Biochemist: What is the target, and where does the binder sit on it?

Structural biologist: It is a DUF4352 domain-containing protein from Mycobacteriaceae, possibly just one domain of it. The binder, a nanobody, covers a pair of loops, a short helix and the neighboring strands. Every structure and binding effect here is a prediction from modeling, not a measurement.

Biochemist: Here are the sequences, each numbered sequentially rather than by an antibody scheme.

Target: MRDGKFEFQVLGVERSATKPGIFSPDQAKGEFFIVKLRVTNIGDEARTFFASNQKLMIDGNKYEASNSLGDDSFMEEINPGLGIEAEAVFDIPPGAVPDELVCHDSAFSGGAHLAL

Starting nanobody: EVQLVESGGGLVQPGGSLRLSCVGSGRIFSTSSMGWYRQAPGQEPEFLARIFRSGSTFYADSVKGRFTISRDLAKSTVYLQMDYLKPEDTAVYYCNAYLFGRFEYAWGQGTQVTVSS

The predicted pose of the binder on its target:
Amino acid sequence: MRDGKFEFQVLGVERSATKPGIFSPDQAKGEFFIVKLRVTNIGDEARTFFASNQKLMIDGNKYEASNSLGDDSFMEEINPGLGIEAEAVFDIPPGAVPDELVCHDSAFSGGAHLAL
Amino acid sequence: EVQLVESGGGLVQPGGSLRLSCVGSGRIFSTSSMGWYRQAPGQEPEFLARIFRSGSTFYADSVKGRFTISRDLAKSTVYLQMDYLKPEDTAVYYCNAYLFGRFEYAWGQGTQVTVSS
């Protein structure tokens, strides 16, 4: 799926009670839902991917990514024609079943809707 | 197994400079973001600087302009250049790497920096 200058592909999903923190894991308020992505720059200039631009939809509710600063996916510059594997991390109600991920190349883009 | 070893700490006078090194195993430096943190006794841990897979950097406001993170991929080493050191910079300094695919950090053992006359 494409949005702006990025192409997005869901590689898988995972759940965790914790995420990496400073010296010790951070606990989720509910549970962490982790979406693994391939992000490819299909444009002609370098462009930065930010996990915080990615949204998770559950029953009409929108969740923002809560990636840690130290996460590789927090911010990553991608040169034209290249891609990275990234993770978007969401704190959601335990046992909730997400409907889709809405992927963005910027805060102002319309979003690519990926079924989960 | 991922191993990170910090070095370069020591005693330095106020206004001085020090360069910390963090040596890691394998290709971790080209495939993972790397960062520096510190903790003084009785204080909360503090983020200092990070270098991402692309080479882009990010700094805490408290050290911006005085500290510089860099790396040498050929040597599997990340550095923290610390200039204009102050007594308040006294702490144990740690490097870390984000282990993509494991959803966890690897941490070094820490190196002591003491700024005193």
């Amino acid at each position: 799926m494409r949005d702006g200058k990025f192409e997005f592909q869901v590689l898988g999903v995972e759940r965790s009670a914790t995420k990496p923190g400073i010296f010790s894991p951070d606990q989720a308020k509910g549970e962490f839902f982790i979406v693994k992505l391939r992000v490819t720059n299909i444009g002609d200039e370098a462009r930065t991917f930010f996990a915080s631009n990615q949204k998770l939809m559950i029953d009409g509710n929108k969740y923002e990514a809560s990636n840690s600063l130290g996460d590789d996916s927090f911010m990553e510059e991608i040169n034209p024609g290249l891609g990275i594997e990234a993770e978007a991390v969401f704190d959601i109600p335990p046992g909730a079943v997400p409907d889709e991920l809405v992927c963005h190349d910027s805060a102002f883009s319309g979003g690519a809707h990926l079924a989960l | 197994e991922v191993q990170l070893v910090e070095s370069g700490g020591g005693l330095v006078q106020p206004g001085g400079s020090l360069r910390l090194s963090c040596v890691g195993s394998g290709r971790i430096f080209s495939t993972s973001s790397m960062g520096w943190y510190r903790q003084a006794p009785g204080q909360e841990p503090e983020f200092l600087a990070r270098i991402f897979r692309s080479g882009s950097t990010f700094y805490a406001d408290s050290v911006k302009g005085r500290f510089t993170i860099s790396r040498d991929l050929a040597k599997s080493t990340v550095y923290l250049q610390m200039d204009y050191l102050k007594p308040e910079d006294t702490a144990v300094y740690y490097c870390n790497a984000y282990l993509f695919g494991r959803f966890e950090y690897a941490w070094g053992q820490g190196t002591q920096v003491t700024v005193s006359s």

All replacements are in the nanobody. In the first trial, should R53P+Y98R be considered a gain-of-binding variant?

Structural biologist: No, it is predicted to lose a great deal of binding, and cannot be placed reliably on the target. In the starting design, R53 in CDR2 forms salt bridges with the target's D72 and E76, while Y98 in CDR3 lies against target P20, D71 and D72 and hydrogen-bonds to E87. Proline lacks both the charge and a backbone NH, and arginine lacks the ring, so either could be responsible.

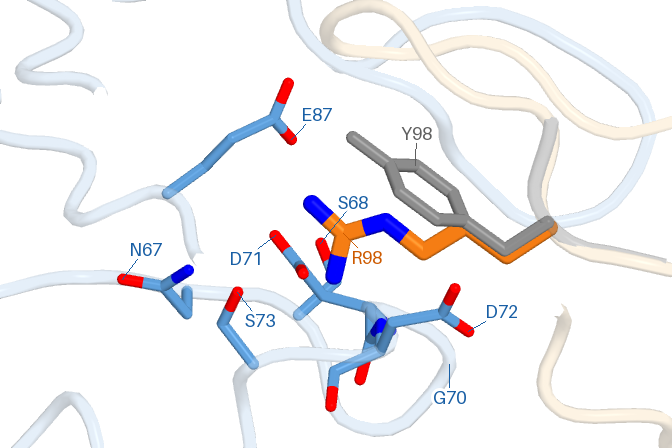
Y98R laid onto the earlier pose near target D71, D72 and E87, with the old side chain gray, the new one orange and target residues blue. Each close-up shows one of several predicted models, with close polar atoms joined by dashes; the discussion ignores those that don't recur across predictions.

Biochemist: What is the expected outcome of R50Y+F58R+Y98K?

Structural biologist: Likely much worse than the start, with no dependable binding position. In CDR2, R50 hydrogen-bonds to the backbone of target G70, and F58 rests against target L69. Arginine is probably a poorer partner for that leucine, and lysine gives up the ring of Y98, though the effects cannot be separated.

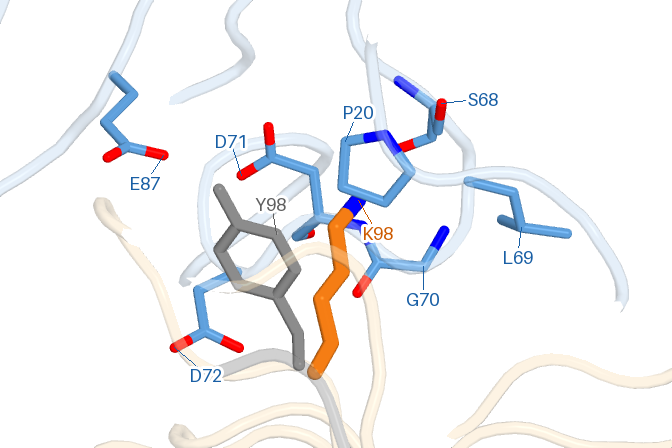
Y98K laid onto the earlier pose near target P20, D71, D72 and E87.

Biochemist: Does Y98F+F103Y make the nanobody less effective at binding?

Structural biologist: Yes, far less effective in the prediction. Without the hydroxyl, F98 loses the hydrogen bond to target E87 and touches only D72. Further along CDR3, F103 nestles against target K19, P20, I34 and V89, whereas Y103 meets just P20 and E87. I infer that a hydroxyl helps beside the acids and is unwelcome at the hydrophobic patch.

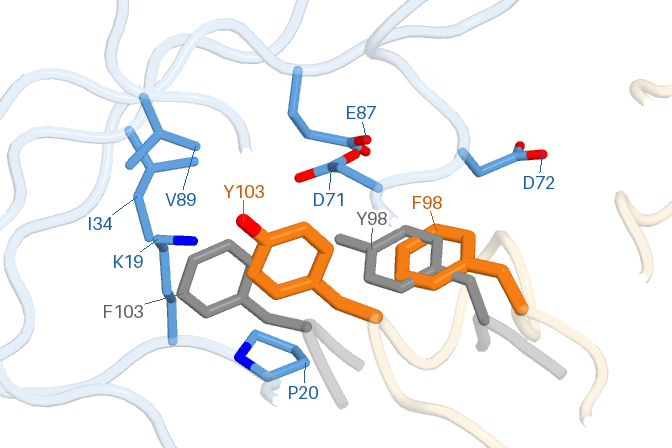
Y98F+F103Y with target P20, I34, D72, E87 and V89.

Biochemist: Should we count R50Q+F52Y+R53H as a gain of binding?

Structural biologist: Yes, it is predicted to gain binding, and becomes the best design so far. Q50 trades arginine's hydrogen bond to target G70 for contact with L69. Y52, also in CDR2, keeps the ring against target F74 and M75 and adds a hydrogen bond to the L69 backbone. H53 stays beside target E76 but loses the salt bridges, and the nanobody's S33 and F100 lose some contacts too. The new bond from Y52 may help, but no replacement is isolated.

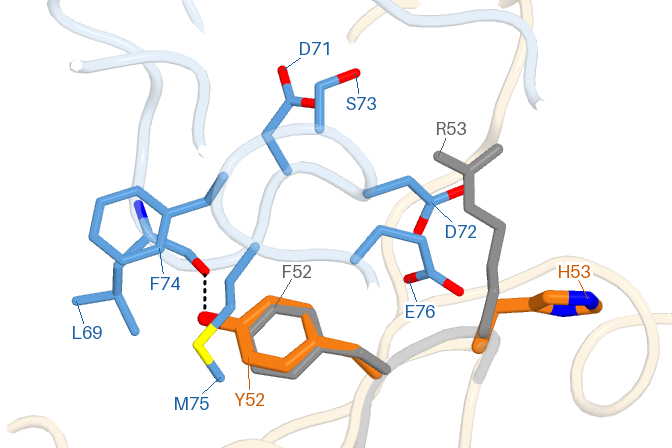
F52Y+R53H with target L69, D72, F74, M75 and E76.

Biochemist: How is S54K+F103W+Y105T expected to compare with that design?

Structural biologist: Likely much weaker, and its placement is uncertain. S54 in CDR2 sits by target E76 and E77, where lysine might seem a good match. But tryptophan may crowd the patch that F103 occupies, and threonine is probably too short to stand in for Y105, a CDR3 residue that covers target P20 and G21 and hydrogen-bonds to the G70 backbone.

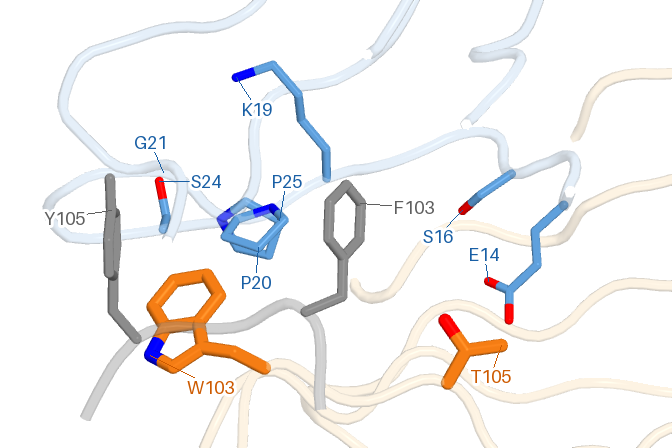
F103W+Y105T with target S16, K19, P20 and G21.

Biochemist: Does H53Y+S54H+E104F reduce binding?

Structural biologist: Yes, the predicted reduction is large, and no convincing complex emerges. H53 and S54 both use their backbones to hydrogen-bond to target E76, and bulkier side chains might disturb that close approach. E104 in CDR3 only grazes target P20, so its contacts say little about the result.

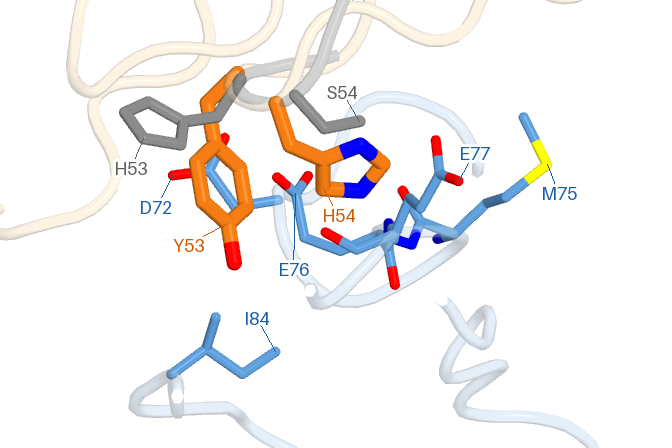
H53Y+S54H laid onto the earlier pose near target D72, E76 and E77.

Biochemist: Is S33A+F58Y+F100L a gain-of-binding variant?

Structural biologist: No, it is predicted to lose binding, though less severely than the earlier losses. In CDR1, A33 keeps the backbone hydrogen bond to target D72 but loses serine's bond to G70. Y58 meets target L69 as F58 does, and CDR3 position 100 makes only glancing contact before and after. The missing serine hydroxyl is a plausible cause.

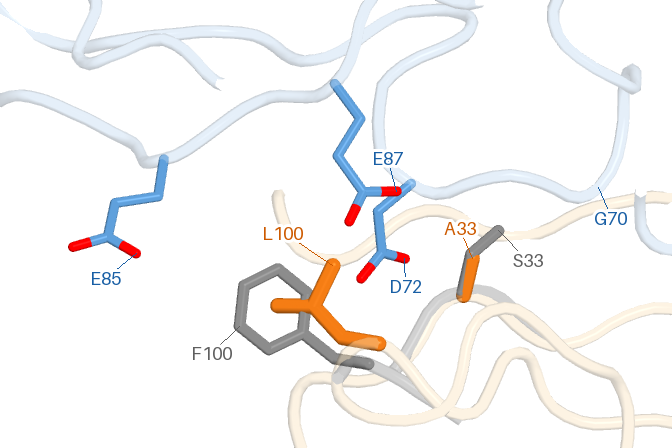
S33A+F100L with target G70, D72, E85 and E87.

Biochemist: What should we expect from Q50T+Y105H?

Structural biologist: Binding is likely to be greatly impaired. The shorter T50 no longer reaches target L69. H105 stays against target P20, but hydrogen-bonds to the backbone of G21 instead of G70. Although the nanobody's Y52 picks up contacts at target M75 and E76, it loses its bond to L69, and S33 loses its bonds to G70 and D72. The grip on that stretch appears to loosen.

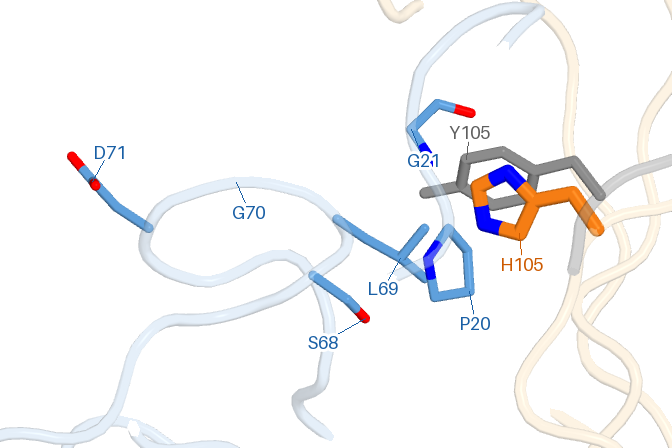
Y105H with target P20, G21 and G70.

Biochemist: Does H53P+E104R+Y105F leave the nanobody less effective?

Structural biologist: Yes, much less by prediction, with no trustworthy arrangement on the target. Proline cannot donate the backbone hydrogen bond that H53 makes to target E76, and phenylalanine lacks the hydroxyl with which Y105 presumably reaches target G70. The charge reversal at the peripheral position 104 is hard to judge.

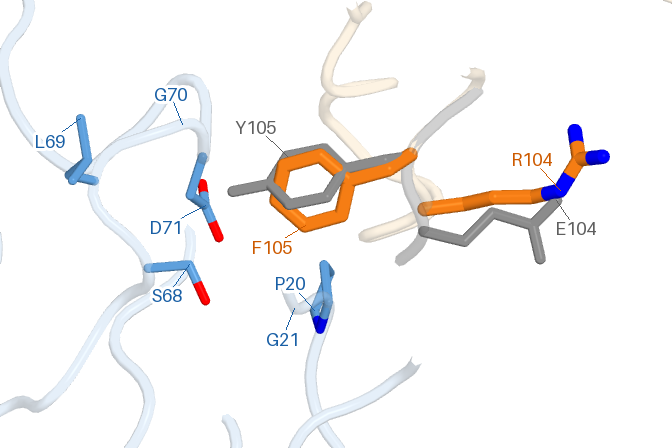
E104R+Y105F laid onto the earlier pose near target P20, G21 and G70.

Biochemist: Should H53R+G101F be considered a gain of binding?

Structural biologist: Yes, a gain is predicted, and this becomes the best design so far, keeping Q50 and Y52. Histidine contacts only target E76, while the longer, positively charged arginine restores salt bridges to D72 and E76. The nanobody's S33 regains a hydrogen bond to D72, and F100 settles back against target E85 and A86. In CDR3, G101 has no consistent contact and F101 merely brushes E85. The contacts point to arginine, but F101 could help by shaping the loop.

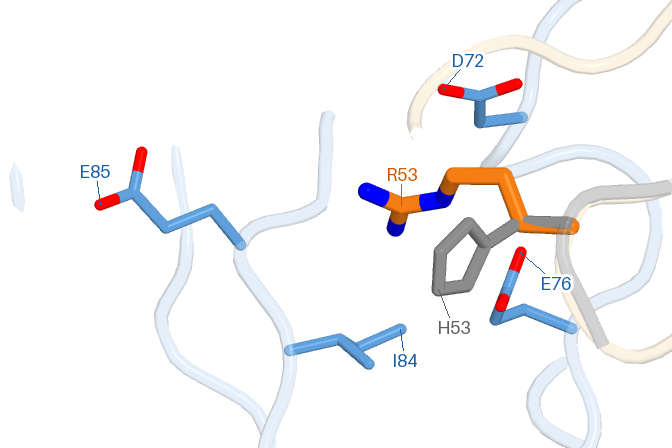
H53R with target D72, E76, I84 and E85.

Biochemist: What is the expected outcome of Y52I+F100Y+Y105N against this new reference?

Structural biologist: Likely far poorer, with no settled position on the target. Isoleucine removes the ring against target F74 and M75 and the bond to L69. Asparagine offers little surface to cover target P20 and G21. Y100 adds a hydroxyl where F100 lies along target E85, A86 and E87, with unclear effect.

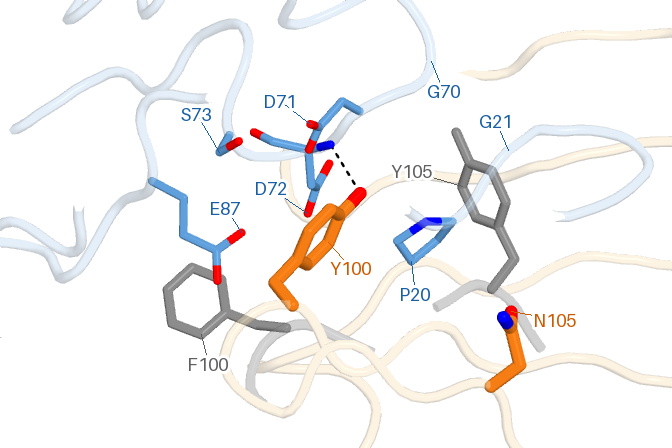
F100Y+Y105N with target P20, G21, G70, D72 and E87.

Biochemist: Does S32G+Y105D weaken binding?

Structural biologist: Yes, a large weakening is predicted. Position 32 in CDR1 only skims target D72 either way. D105 keeps contact with target P20 but loses G21 and G70, and brings a negative charge to an acidic site. New hydrogen bonds from CDR2 to target E76 and E77 apparently do not compensate, and the nanobody's Q50 slips off L69.

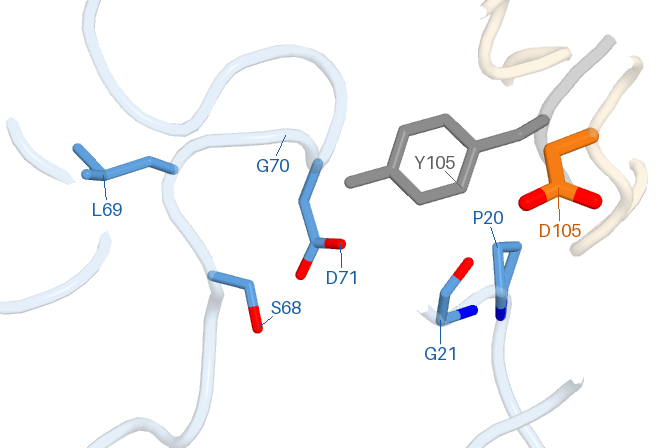
Y105D with target P20, G21, G70 and D71.

Biochemist: Would you call Y52F+Y98N a gain-of-binding variant?

Structural biologist: No, it is predicted to lose heavily, and its placement is doubtful. F52 lacks the hydroxyl for bonding to target L69. In the best design so far, Y98 spans target P20 and G70 through D72 and hydrogen-bonds to D71 and E87. Asparagine is polar, but probably too short to do the same.

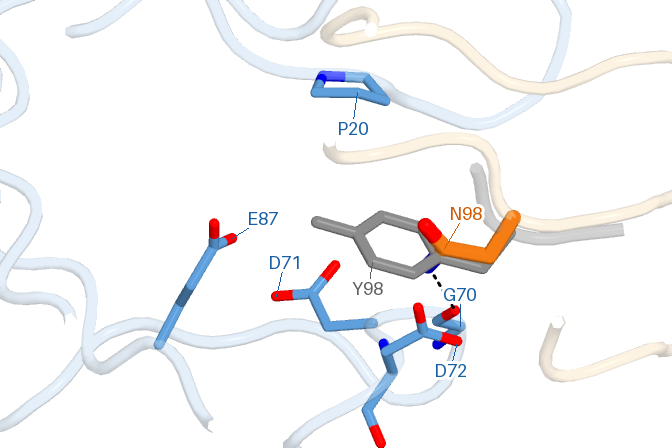
Y98N with target P20, G70, D71, D72 and E87.

Biochemist: How is S33E+F101K expected to fare?

Structural biologist: Likely much worse, with no reliable complex. S33 sits against target D72 and hydrogen-bonds to it, so glutamate would put a larger, like-charged group beside that acid. Repulsion is a reasonable inference. F101 has so little contact that I cannot assess lysine's share.

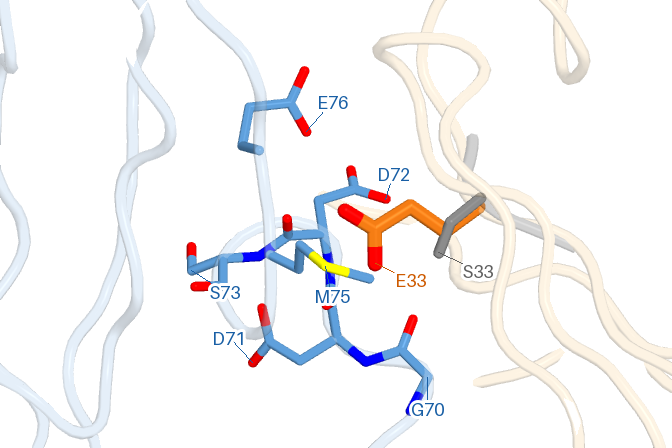
S33E laid onto the earlier pose near target G70, D71 and D72.

Biochemist: Does R53F+S54V make the binder less effective?

Structural biologist: Yes, far less in the prediction, and where it would sit is unresolved. Phenylalanine cannot form the salt bridges of R53 with target D72 and E76, and valine replaces a small polar residue beside target E77. Hydrophobic groups probably suit this acidic patch poorly.

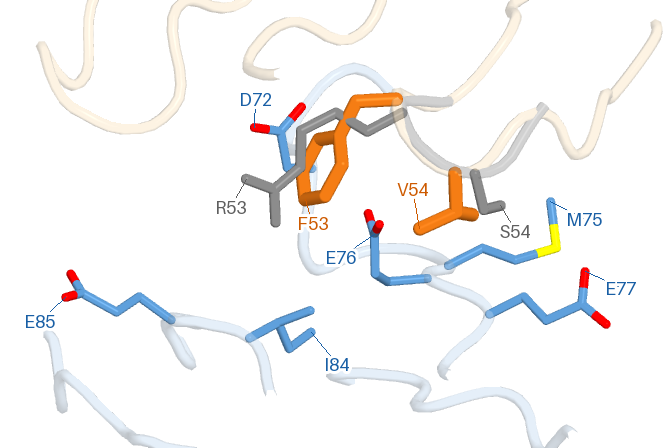
R53F+S54V laid onto the earlier pose near target D72, E76 and E77.

Biochemist: Should Y98F+Y105H be considered a gain of binding?

Structural biologist: No, a large loss is predicted. Both rings stay in contact, F98 with target P20, D71 and D72, and H105 with P20 and G21. Yet position 98 loses its hydrogen bonds to D71 and E87, and position 105 its bond to G70. Despite a few new CDR2 contacts, this suggests that ring contact alone is not enough.

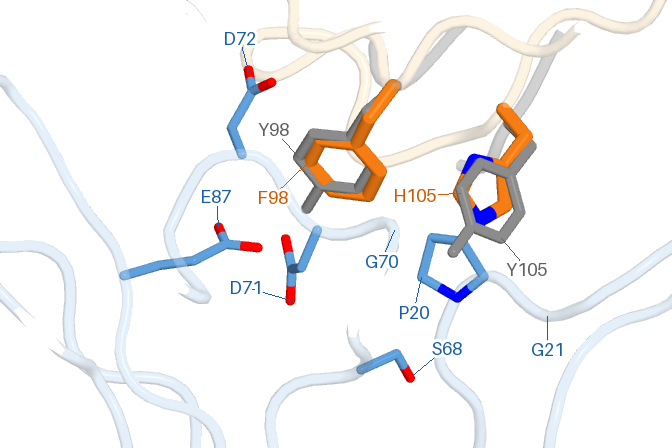
Y98F+Y105H with target P20, G21, G70, D71, D72 and E87.

Biochemist: What outcome is expected for Y52F+F100Y+Y105W?

Structural biologist: Likely strongly impaired, with no credible placement, although each position stays aromatic. F52 gives up the bond to target L69, and tryptophan may be the wrong shape to reproduce the bond from Y105 to target G70. The effect of Y100 beside target E85 and E87 is again unresolved.

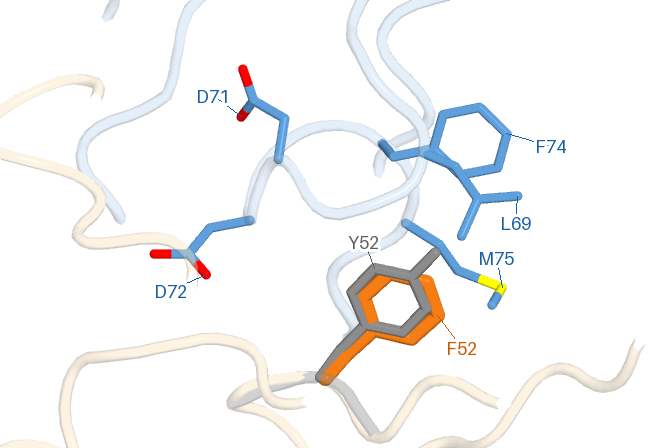
Y52F laid onto the earlier pose near target L69, F74 and M75.

Biochemist: Does Y52V+T57W+Y98K reduce binding?

Structural biologist: Yes, it is predicted to fall sharply, and the modeled position is unreliable. Valine cannot match the reach of Y52 to target L69, F74 and M75, and tryptophan adds bulk where T57 in CDR2 scarcely meets M75. Lysine could pair with target D71 or E87, but charge seems unable to replace the ring and hydroxyl of Y98.

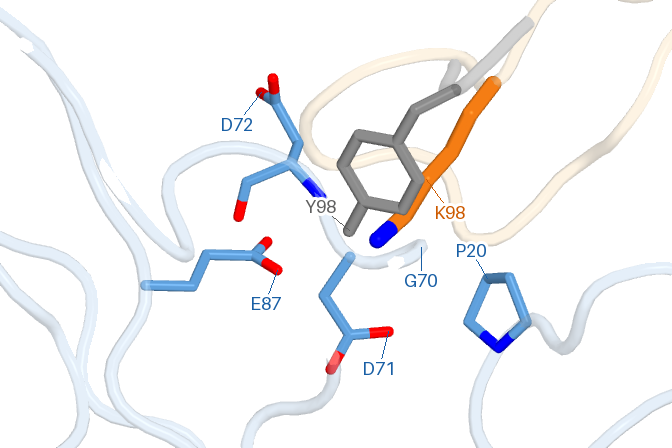
Y98K with target P20, G70, D71, D72 and E87.

Biochemist: Which design is best overall?

Structural biologist: The one from the tenth trial, which differs from the start by R50Q+F52Y+G101F, with arginine back at position 53. It is predicted to bind far better than the start, with moderate confidence in the interface.

Final nanobody: EVQLVESGGGLVQPGGSLRLSCVGSGRIFSTSSMGWYRQAPGQEPEFLAQIYRSGSTFYADSVKGRFTISRDLAKSTVYLQMDYLKPEDTAVYYCNAYLFFRFEYAWGQGTQVTVSS

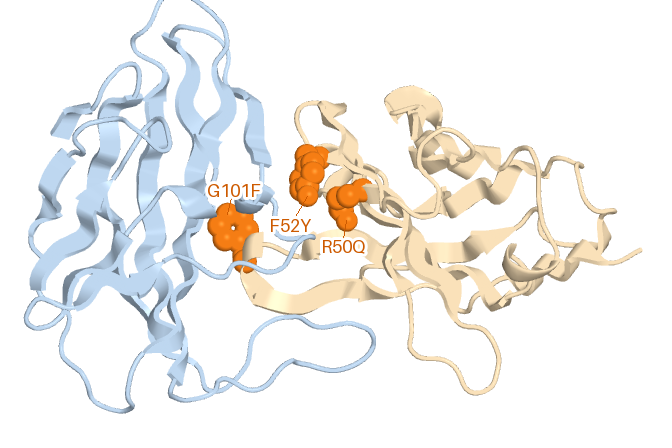
The final complex, with the target pale blue, the binder pale orange and the side chains changed by R50Q+F52Y+G101F as orange spheres.

Biochemist: So what does this target want from a binder?

Structural biologist: The predictions favor tyrosines that combine ring contact with hydrogen bonding: nanobody Y52 at target L69, F74 and M75, Y98 between P20 and the acids D71 and E87, and Y105 across P20, G21 and G70. They favor arginine at 53 between target D72 and E76, a small serine at 33 against D72, and phenylalanine at 103 against I34 and V89. Nanobody Q50, F47 and F58 surround target L69, and F100 lies along the strand from E85 to E87. Framework residues Y37, P45, Y94 and W107 cover target I22 and F23, though none is varied here.

Since every trial combines replacements, these preferences are inferences. The predictions argue against removing those tyrosines' rings or hydroxyls, enlarging position 103, putting proline or large aromatic residues at 53, and placing negative charge near the target's acids. Positive charge is favored where it makes well-placed salt bridges, as at 53, but not as a substitute for the tyrosine at 98.